# Reading a minibinder's interface with an AbiEii/AbiGii family protein

Our target is a bacterial nucleotidyl transferase of the AbiEii/AbiGii toxin family, or possibly one domain of it. The site is a loop flanked by helices, with a mixture of hydrophobic and charged side chains.

Here is the target: MNGSETCFAKLLTSLHLMDDLFQAFDKAGVRYLLIGGQAMRLFGMPRYSMDWDFLIPPRDAQNFSKLNDVLDAEFDVPLEMLGPNGENFVQTYQTRWGVLQFHLGIPGVPRFDAAESAGVIRQTENGTAVKCLSGPNLLAAKKAAARPQDQADIEFLMELQRLGKLT

And here is our starting binder, 82 residues long and largely helical: MSLSEKIEALNELIKKVYKKFKDGKLTPKEALEEADKEFEKWAKKNGLDLDKDEELQILKIGVLLNVREAVKNGDPDFLFFN

Co-folded model of the target and the binder:
Amino acid sequence: MNGSETCFAKLLTSLHLMDDLFQAFDKAGVRYLLIGGQAMRLFGMPRYSMDWDFLIPPRDAQNFSKLNDVLDAEFDVPLEMLGPNGENFVQTYQTRWGVLQFHLGIPGVPRFDAAESAGVIRQTENGTAVKCLSGPNLLAAKKAAARPQDQADIEFLMELQRLGKLT
Amino acid sequence: MSLSEKIEALNELIKKVYKKFKDGKLTPKEALEEADKEFEKWAKKNGLDLDKDEELQILKIGVLLNVREAVKNGDPDFLFFN
């Protein structure tokens, strides 16, 4: 068995486990938006990502309490709100689902409430609802980051926009 | 066919086209043409109708971008795991 096949097997197992996480978030009333590479996948880009990136409201203490309750067994230290000097802006956890990253803001995207209002519901392959950043906001985020690997993602989303399919 | 199964099959397609390019059998332009042809062949083989399936049309855009970046960066997994 080569390393590529082992990597795919673990990734597919993690995707099944993620249905449980999304269902737990929904049951607890957690506010979040899926962003990054996993969101790109749900918009149709043929990729997997080992990281699960979430945008959450930066100062909603009730939401942090809900998140910490759902994920207590996985966290060495609790997820914390945005500090006065930008502390905690991105918080990263190694978990049974892979790497989870919680972002308290992303350049190019409006404040969480506006991003949430524009957000879209997508589905995992098992039909579990996932709250995702809108296509236009995902494009704006990629343009603001402008890393070399983001260029193809930008072109993909811009092509969807040109075809009237970026929602 | 599930999205995961499609993505896995298309990743193998990307790797096969990249190998032909790396072996000197294809120019960068020819790699994109090869990927285009192989995608249509794959869709037909699996009973998928590219002309009627918007999800599949979108997926093809992504496959061609993956091939382009693999060739440009010398890494068949450039976009897949980044």
């Amino acid at each position: 068995m080569n390393g590529s096949e082992t990597c795919f097997a673990k990734l597919l197992t993690s995707l099944h486990l993620m249905d449980d996480l999304f269902q737990a978030f929904d049951k607890a009333g957690v506010r979040y938006l899926l962003i990054g590479g996993q969101a790109m996948r749900l918009f149709g880009m043929p990729r997997y990502s080992m990281d699960w990136d979430f945008l959450i409201p930066p100062r909603d203490a009730q939401n942090f309490s809900k998140l910490n309750d759902v994920l207590d067994a996985e966290f060495d230290v609790p997820l914390e709100m945005l500090g006065p000097n930008g502390e905690n802006f991105v918080q990263t956890y190694q978990t049974r689902w892979g790497v989870l990253q919680f972002h308290l803001g992303i350049p190019g995207v409006p404040r969480f409430d506006a991003a949430e209002s524009a957000g879209v519901i997508r589905q995992t392959e098992n039909g579990t609802a996932v709250k995702c950043l809108s296509g236009p906001n995902l494009l704006a985020a990629k343009k603001a980051a402008a890393r070399p690997q983001d260029q193809a993602d930008i072109e993909f989303l811009m092509e969807l926009q040109r075809l009237g399919k970026l929602t | 066919m599930s999205l995961s199964e499609k993505i896995e099959a298309l990743n193998e397609l990307i790797k096969k086209v990249y190998k032909k390019f790396k072996d000197g059998k294809l120019t960068p332009k020819e790699a994109l043409e090869e990927a285009d042809k192989e995608f249509e062949k794959w869709a037909k083989k699996n009973g998928l109708d590219l002309d009627k399936d918007e999800e599949l049309q979108i997926l093809k855009i992504g496959v061609l971008l993956n091939v382009r970046e693999a060739v440009k960066n010398g890494d068949p997994d450039f976009l897949f795991f980044n």

Binder helix 1 lies by target Arg41, Pro46 and Tyr48, helix 3 crosses target Ala152, Glu155 and Phe156, and helix 4 and the tail approach target Arg47 and Gln149. Every structure and effect here comes from a computer's prediction and assessment of the interface, and none is measured. We compare each mutant with the working design, the best so far, and keep its mutations only if it does better.

## 1. S4D and I7Q

We begin in helix 1 with S4D and I7Q, and computed binding stays about level. Binder Ser4 hydrogen-bonds to target Tyr48 and Glu125, whereas Asp4 forms a salt bridge with target Arg41 but sits near the like-charged Glu125. Binder Gln7 keeps isoleucine's contact with target Pro46, loses Tyr48 and hydrogen-bonds to the Arg41 backbone. Gains and costs may cancel, and we keep the starting design.

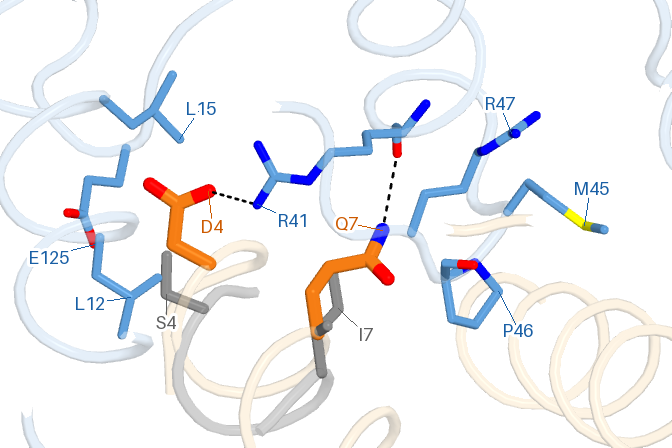
S4D and I7Q, with old side chains gray, new ones orange, and target residues including Arg41, Pro46 and Glu125 blue. Dashes in these pictures mark polar contacts in a single prediction; the discussion ignores those that don't recur across predictions.

## 2. E8Y and G62I

With E8Y and G62I, we expect a far weaker binder. Beforehand, binder Glu8 in helix 1 grazes target Leu12, and Gly62 in helix 3 lies just against target Met45, Pro46 and Phe156. The mutant cannot be placed reliably. Glycine has no side chain, so isoleucine may crowd that spot, though the tyrosine could also be responsible.

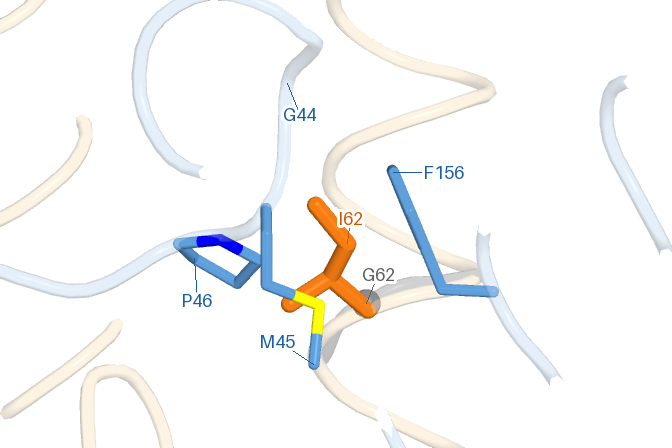
G62I laid onto the earlier pose, beside target Met45, Pro46 and Phe156.

## 3. E8D and L65V

Now take E8D and L65V: the modelled interface improves. Binder Asp8 forms a salt bridge with target Arg41, which the longer glutamate does not. In helix 3, Val65 retains leucine's packing against target Glu155 and Phe156 and adds Ala152. Either shorter side chain may fit better, and other contacts shift too, so we cannot divide the credit. Both mutations enter the working design.

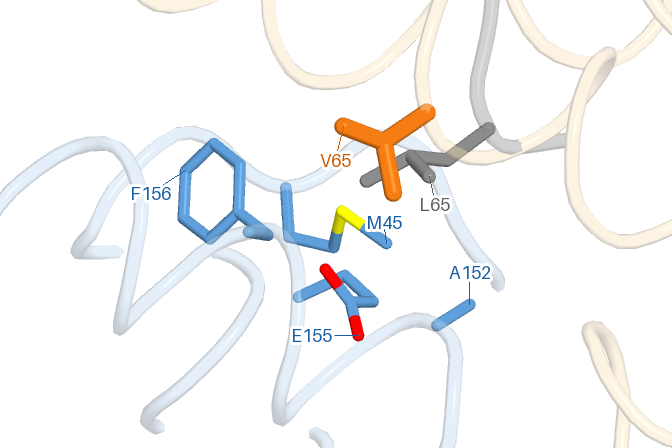
L65V among target Ala152, Glu155 and Phe156.

## 4. E69A and F78Y

The pair E69A and F78Y is expected to reduce affinity. In helix 3, binder Glu69 rests on target Ala152, near the negative Glu155. Alanine removes that repulsion but hardly reaches Ala152, so lost packing may be the cost. Binder position 78, in helix 4, makes only glancing contact with either ring.

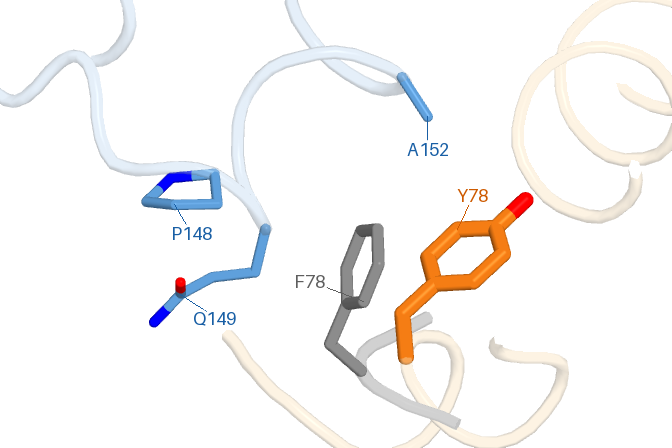
F78Y near target Pro148, Gln149 and Ala152.

## 5. L10F and N66V

When we combine L10F and N66V, computed binding goes down. Binder position 10, in helix 1, sits against target Pro46 either way. In helix 3, Val66 preserves the contact with target Met45 but cannot replace asparagine's hydrogen bond to the Pro46 backbone. That may matter, although the binder's first few residues also lose contacts.

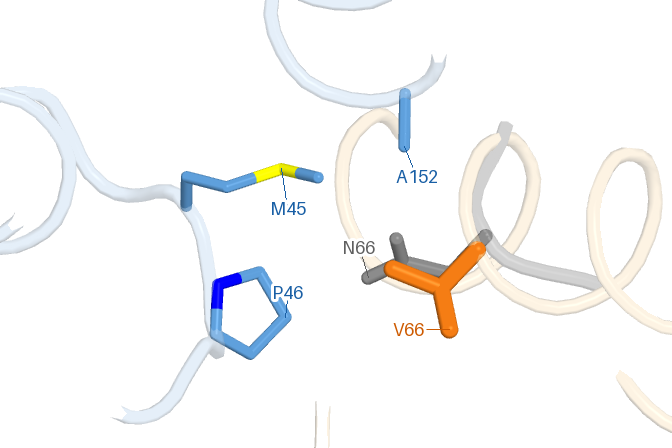
N66V beside target Met45 and Pro46.

## 6. I7W and N82T

Next come I7W and N82T, and the modelled interface deteriorates sharply. Binder Ile7 nestles against target Arg41 and Pro46, while the terminal Asn82 only brushes target Tyr48. The mutant has no dependable pose. Tryptophan may be too bulky for isoleucine's place, but we cannot separate its effect from threonine's.

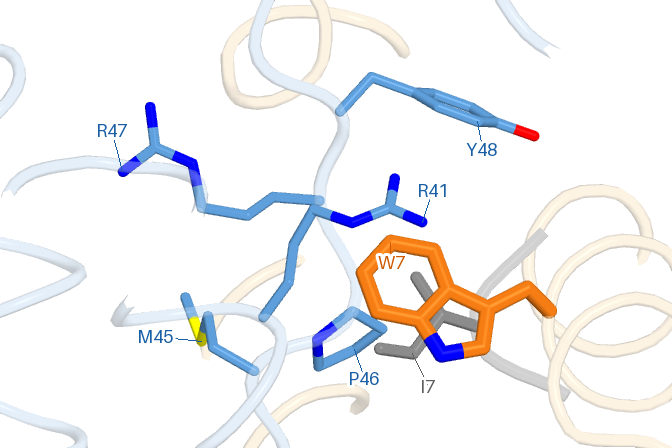
I7W with target Arg41, Pro46 and Tyr48.

## 7. D8G and N11R

Together, D8G and N11R in helix 1 are predicted to be harmful. Binder Gly8 gives up the salt bridge to target Arg41. Binder Asn11 lies against target Arg47 and Tyr48 and hydrogen-bonds to the Arg47 backbone, whereas Arg11 pairs with target Glu5 instead. The new ion pair perhaps fails to repay the lost contacts, and glycine also tends to destabilize helices.

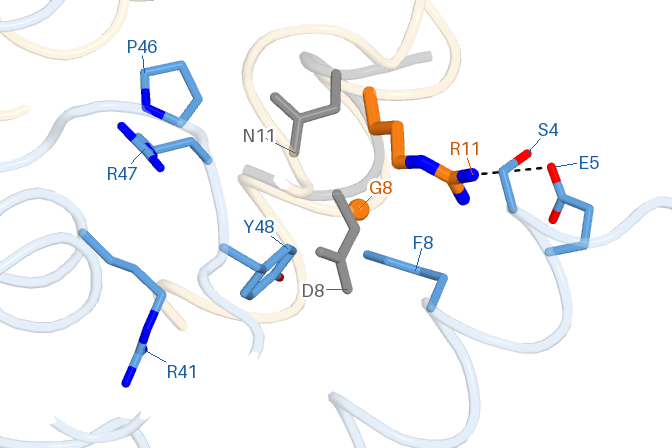
D8G and N11R amid target Glu5, Arg41, Arg47 and Tyr48.

## 8. I7K and L79F

The mutant carrying I7K and L79F is expected to be a much weaker binder, and its placement is uncertain. Lysine would put a positive charge where binder Ile7 meets target Pro46 and the positive Arg41, a plausible mismatch. But binder Leu79 in helix 4, which skims target Arg47 and Tyr48, also grows bulkier, so the cause stays open.

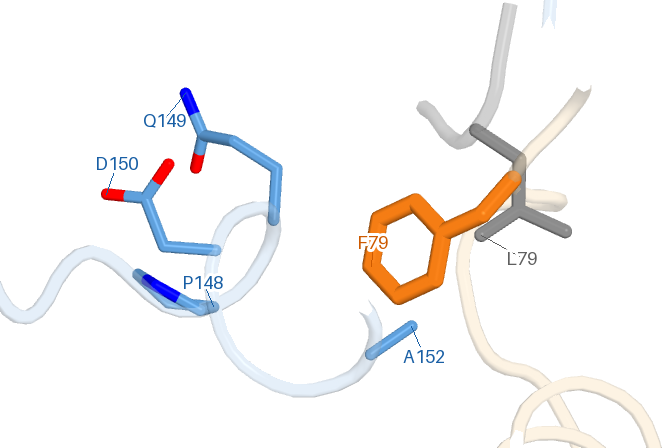
L79F superimposed on the earlier pose, near target Gln149 and Ala152.

## 9. N11V and F81Q

With N11V and F81Q, computed binding goes up greatly. Binder Val11 loses asparagine's hydrogen bond but packs along target Pro46, Arg47 and Tyr48, suggesting that a small hydrophobic group suits this loop. In the tail, Gln81 makes only faint contact, as phenylalanine does, while neighbouring Asn82 gains a hydrogen bond to target Asp51. Either mutation could drive the gain, and we carry both forward.

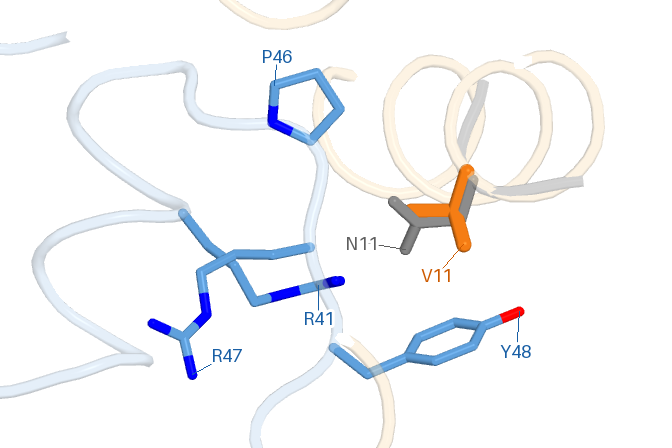
N11V against target Pro46, Arg47 and Tyr48.

## 10. L79Y and Q81F

L79Y with the reversal Q81F is predicted to be harmless, though no better. Both binder positions move from marginal contact to packing, Tyr79 on target Gln149 and Phe81 on target Tyr48. Meanwhile binder Asn82 loses its bond to target Asp51, possibly offsetting those gains. The working design stays.

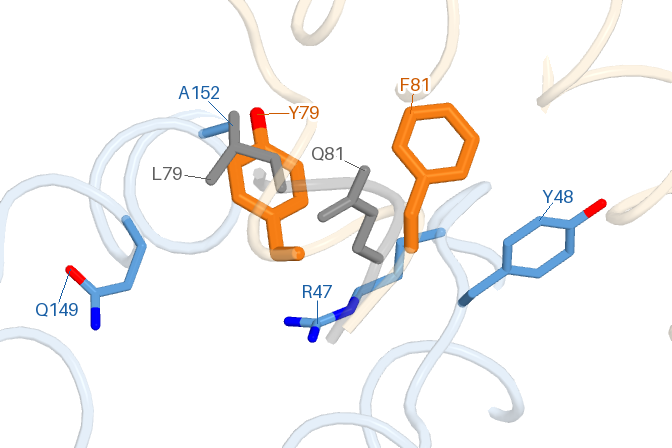
L79Y and Q81F with target Tyr48 and Gln149.

## 11. I58Q and G62V

In helix 3, I58Q and G62V are expected to reduce affinity severely. Binder Ile58 covers target Phe156 and Leu160, a greasy patch that should suit glutamine poorly. Valine adds bulk where binder Gly62 approaches target Met45, Pro46 and Phe156. Either could explain why no convincing pose emerges.

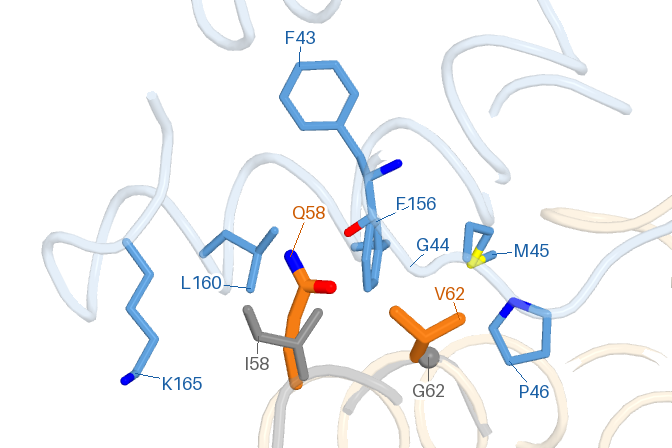
I58Q and G62V laid onto the earlier pose, by target Pro46, Phe156 and Leu160.

## 12. L79E and F80Y

Moving to helix 4, L79E and F80Y make the modelled interface deteriorate. Binder Glu79 holds no lasting contact, where leucine lightly meets target Arg47 and Tyr48. Binder Tyr80 loses phenylalanine's packing on target Tyr48 and merely grazes Gln149. The tail's bond to target Asp51 goes too. Added polarity may unsettle this segment.

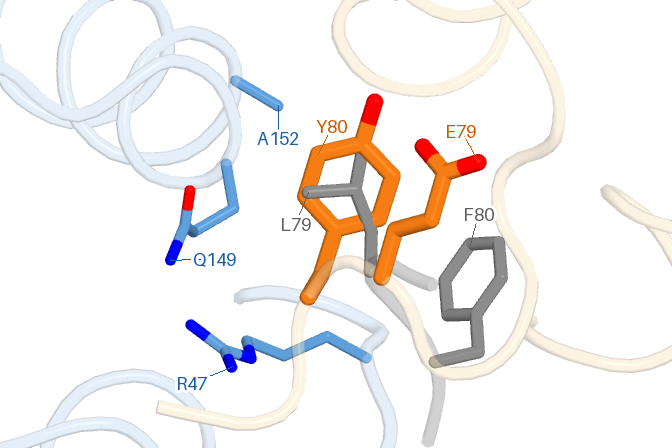
L79E and F80Y near target Arg47 and Gln149, with the old binder laid onto the new pose.

## 13. K15I and E69V

K15I and E69V, taken together, are expected to enhance affinity. In helix 1, binder Lys15 has no consistent partner, but Ile15 reaches target Met1. Binder Val69 sheds the repulsion from target Glu155 and, unlike alanine, still packs against Ala152. Both are plausible benefits. Nearby, binder Glu12 gains a salt bridge with target Lys10, and binder Asp8 trades target Arg41 for Lys10 and Tyr48. This becomes our working design.

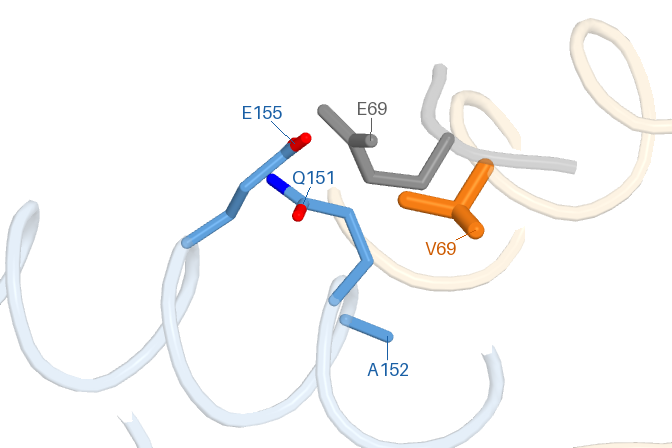
E69V beside target Gln151, Ala152 and Glu155.

## 14. L79D and F80Q

For L79D and F80Q, computed binding falls. In the current working design, binder Leu79 leans on target Arg47 and shares a backbone hydrogen bond with Tyr48, while binder Phe80 sits among target Met1, Ala9 and Tyr48. Neither polar replacement maintains a contact, which suggests that hydrophobic packing holds helix 4 in place.

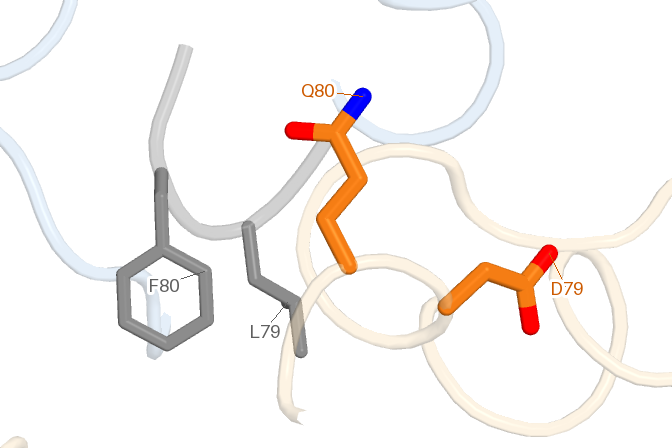
L79D and F80Q, with the old binder laid onto the new pose and no target residue close enough to draw.

## 15. L79A and F80Y

At the same positions, L79A and F80Y are predicted to be harmful. Binder Ala79 scarcely reaches target Tyr48, and of phenylalanine's partners, binder Tyr80 keeps only target Met1. Alanine may be too small, or the added hydroxyl unwelcome. Because F80Y again comes with a mutation at 79, we cannot blame it alone.

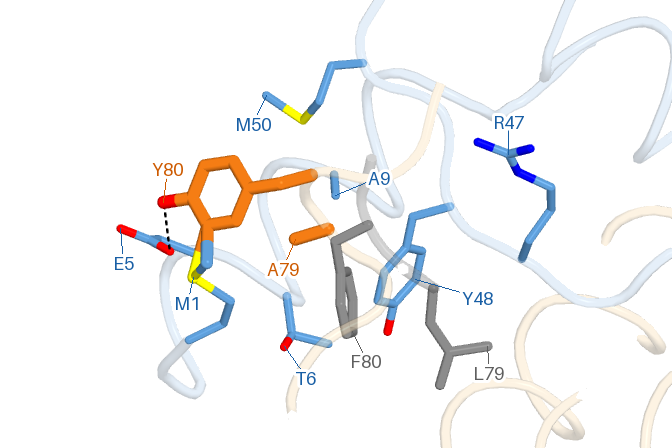
L79A and F80Y with target Met1, Ala9, Arg47 and Tyr48.

## 16. G62W and F80V

Introduce G62W and F80V, and computed binding drops steeply, leaving no trustworthy pose. Valine removes the binder ring that meets target Met1, Ala9 and Tyr48, while tryptophan probably cannot fit beside target Met45, Pro46 and Phe156. Each replacement of binder Gly62 has this outcome, though always alongside another mutation.

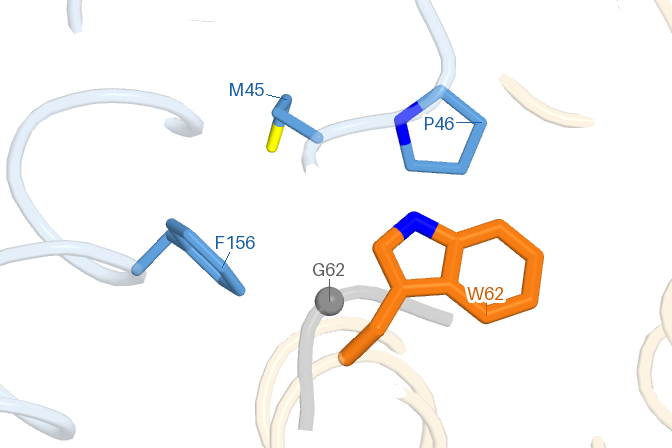
G62W with target Met45, Pro46 and Phe156.

## 17. L3R and V65A

L3R and V65A leave expected affinity essentially unchanged. In helix 1, binder Arg3 exchanges leucine's packing on target Leu42 for hydrogen bonds with target Gln123 and Glu125. Binder Ala65 keeps target Phe156 but loses Ala152 and Glu155. The effects may balance, or both may be small. We keep neither mutation.

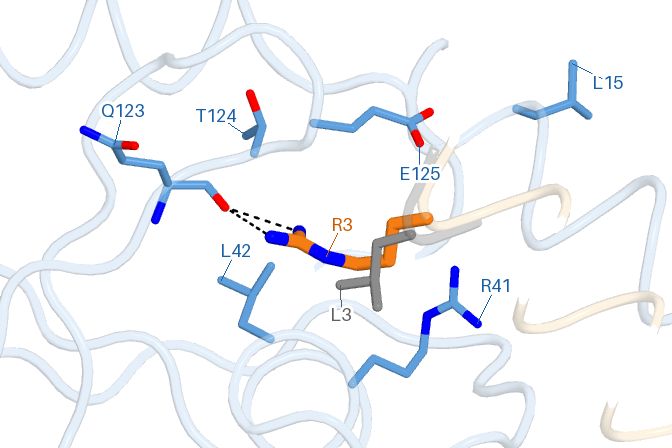
L3R near target Leu42, Gln123 and Glu125.

## What this target wants from a binder

The best design overall is mutant 13, which carries E8D, N11V, K15I, L65V, E69V and F81Q. Its interface is confidently modelled, and it is expected to be a far stronger binder than the start.

Here is its sequence: MSLSEKIDALVELIIKVYKKFKDGKLTPKEALEEADKEFEKWAKKNGLDLDKDEELQILKIGVLVNVRVAVKNGDPDFLFQN

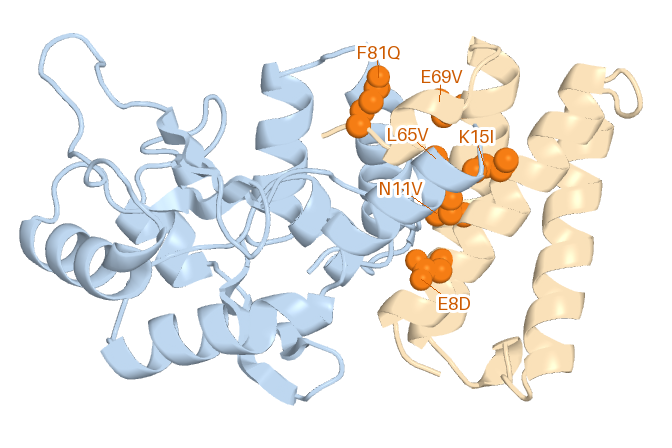
The final complex, with the target pale blue, the binder pale orange and side chains that differ from the start as orange spheres.

Because the mutations come in pairs, our lessons about single positions are inferences. On binder helix 1, the predictions favor branched hydrophobic side chains: Ile7 against target Arg41 and Pro46, Val11 against target Arg47 and Tyr48, and Ile15 against target Met1. The binder's acidic Asp8 and Glu12 sit beside target Lys10.

On binder helix 3, they favor hydrophobic Ile58, Val65 and Val69 along target Leu160, Phe156 and Ala152, with glycine at 62 and Asn66 bonding to the target loop's backbone. On helix 4, they favor nonpolar Leu79 and Phe80 around target Arg47 and Tyr48. Binder positions 3, 4, 65 and 81 appear more forgiving.

What the predictions discourage is bulk at binder position 62, a large ring or positive charge at 7, polarity at 58 or 80, and an acidic or very small side chain at 79.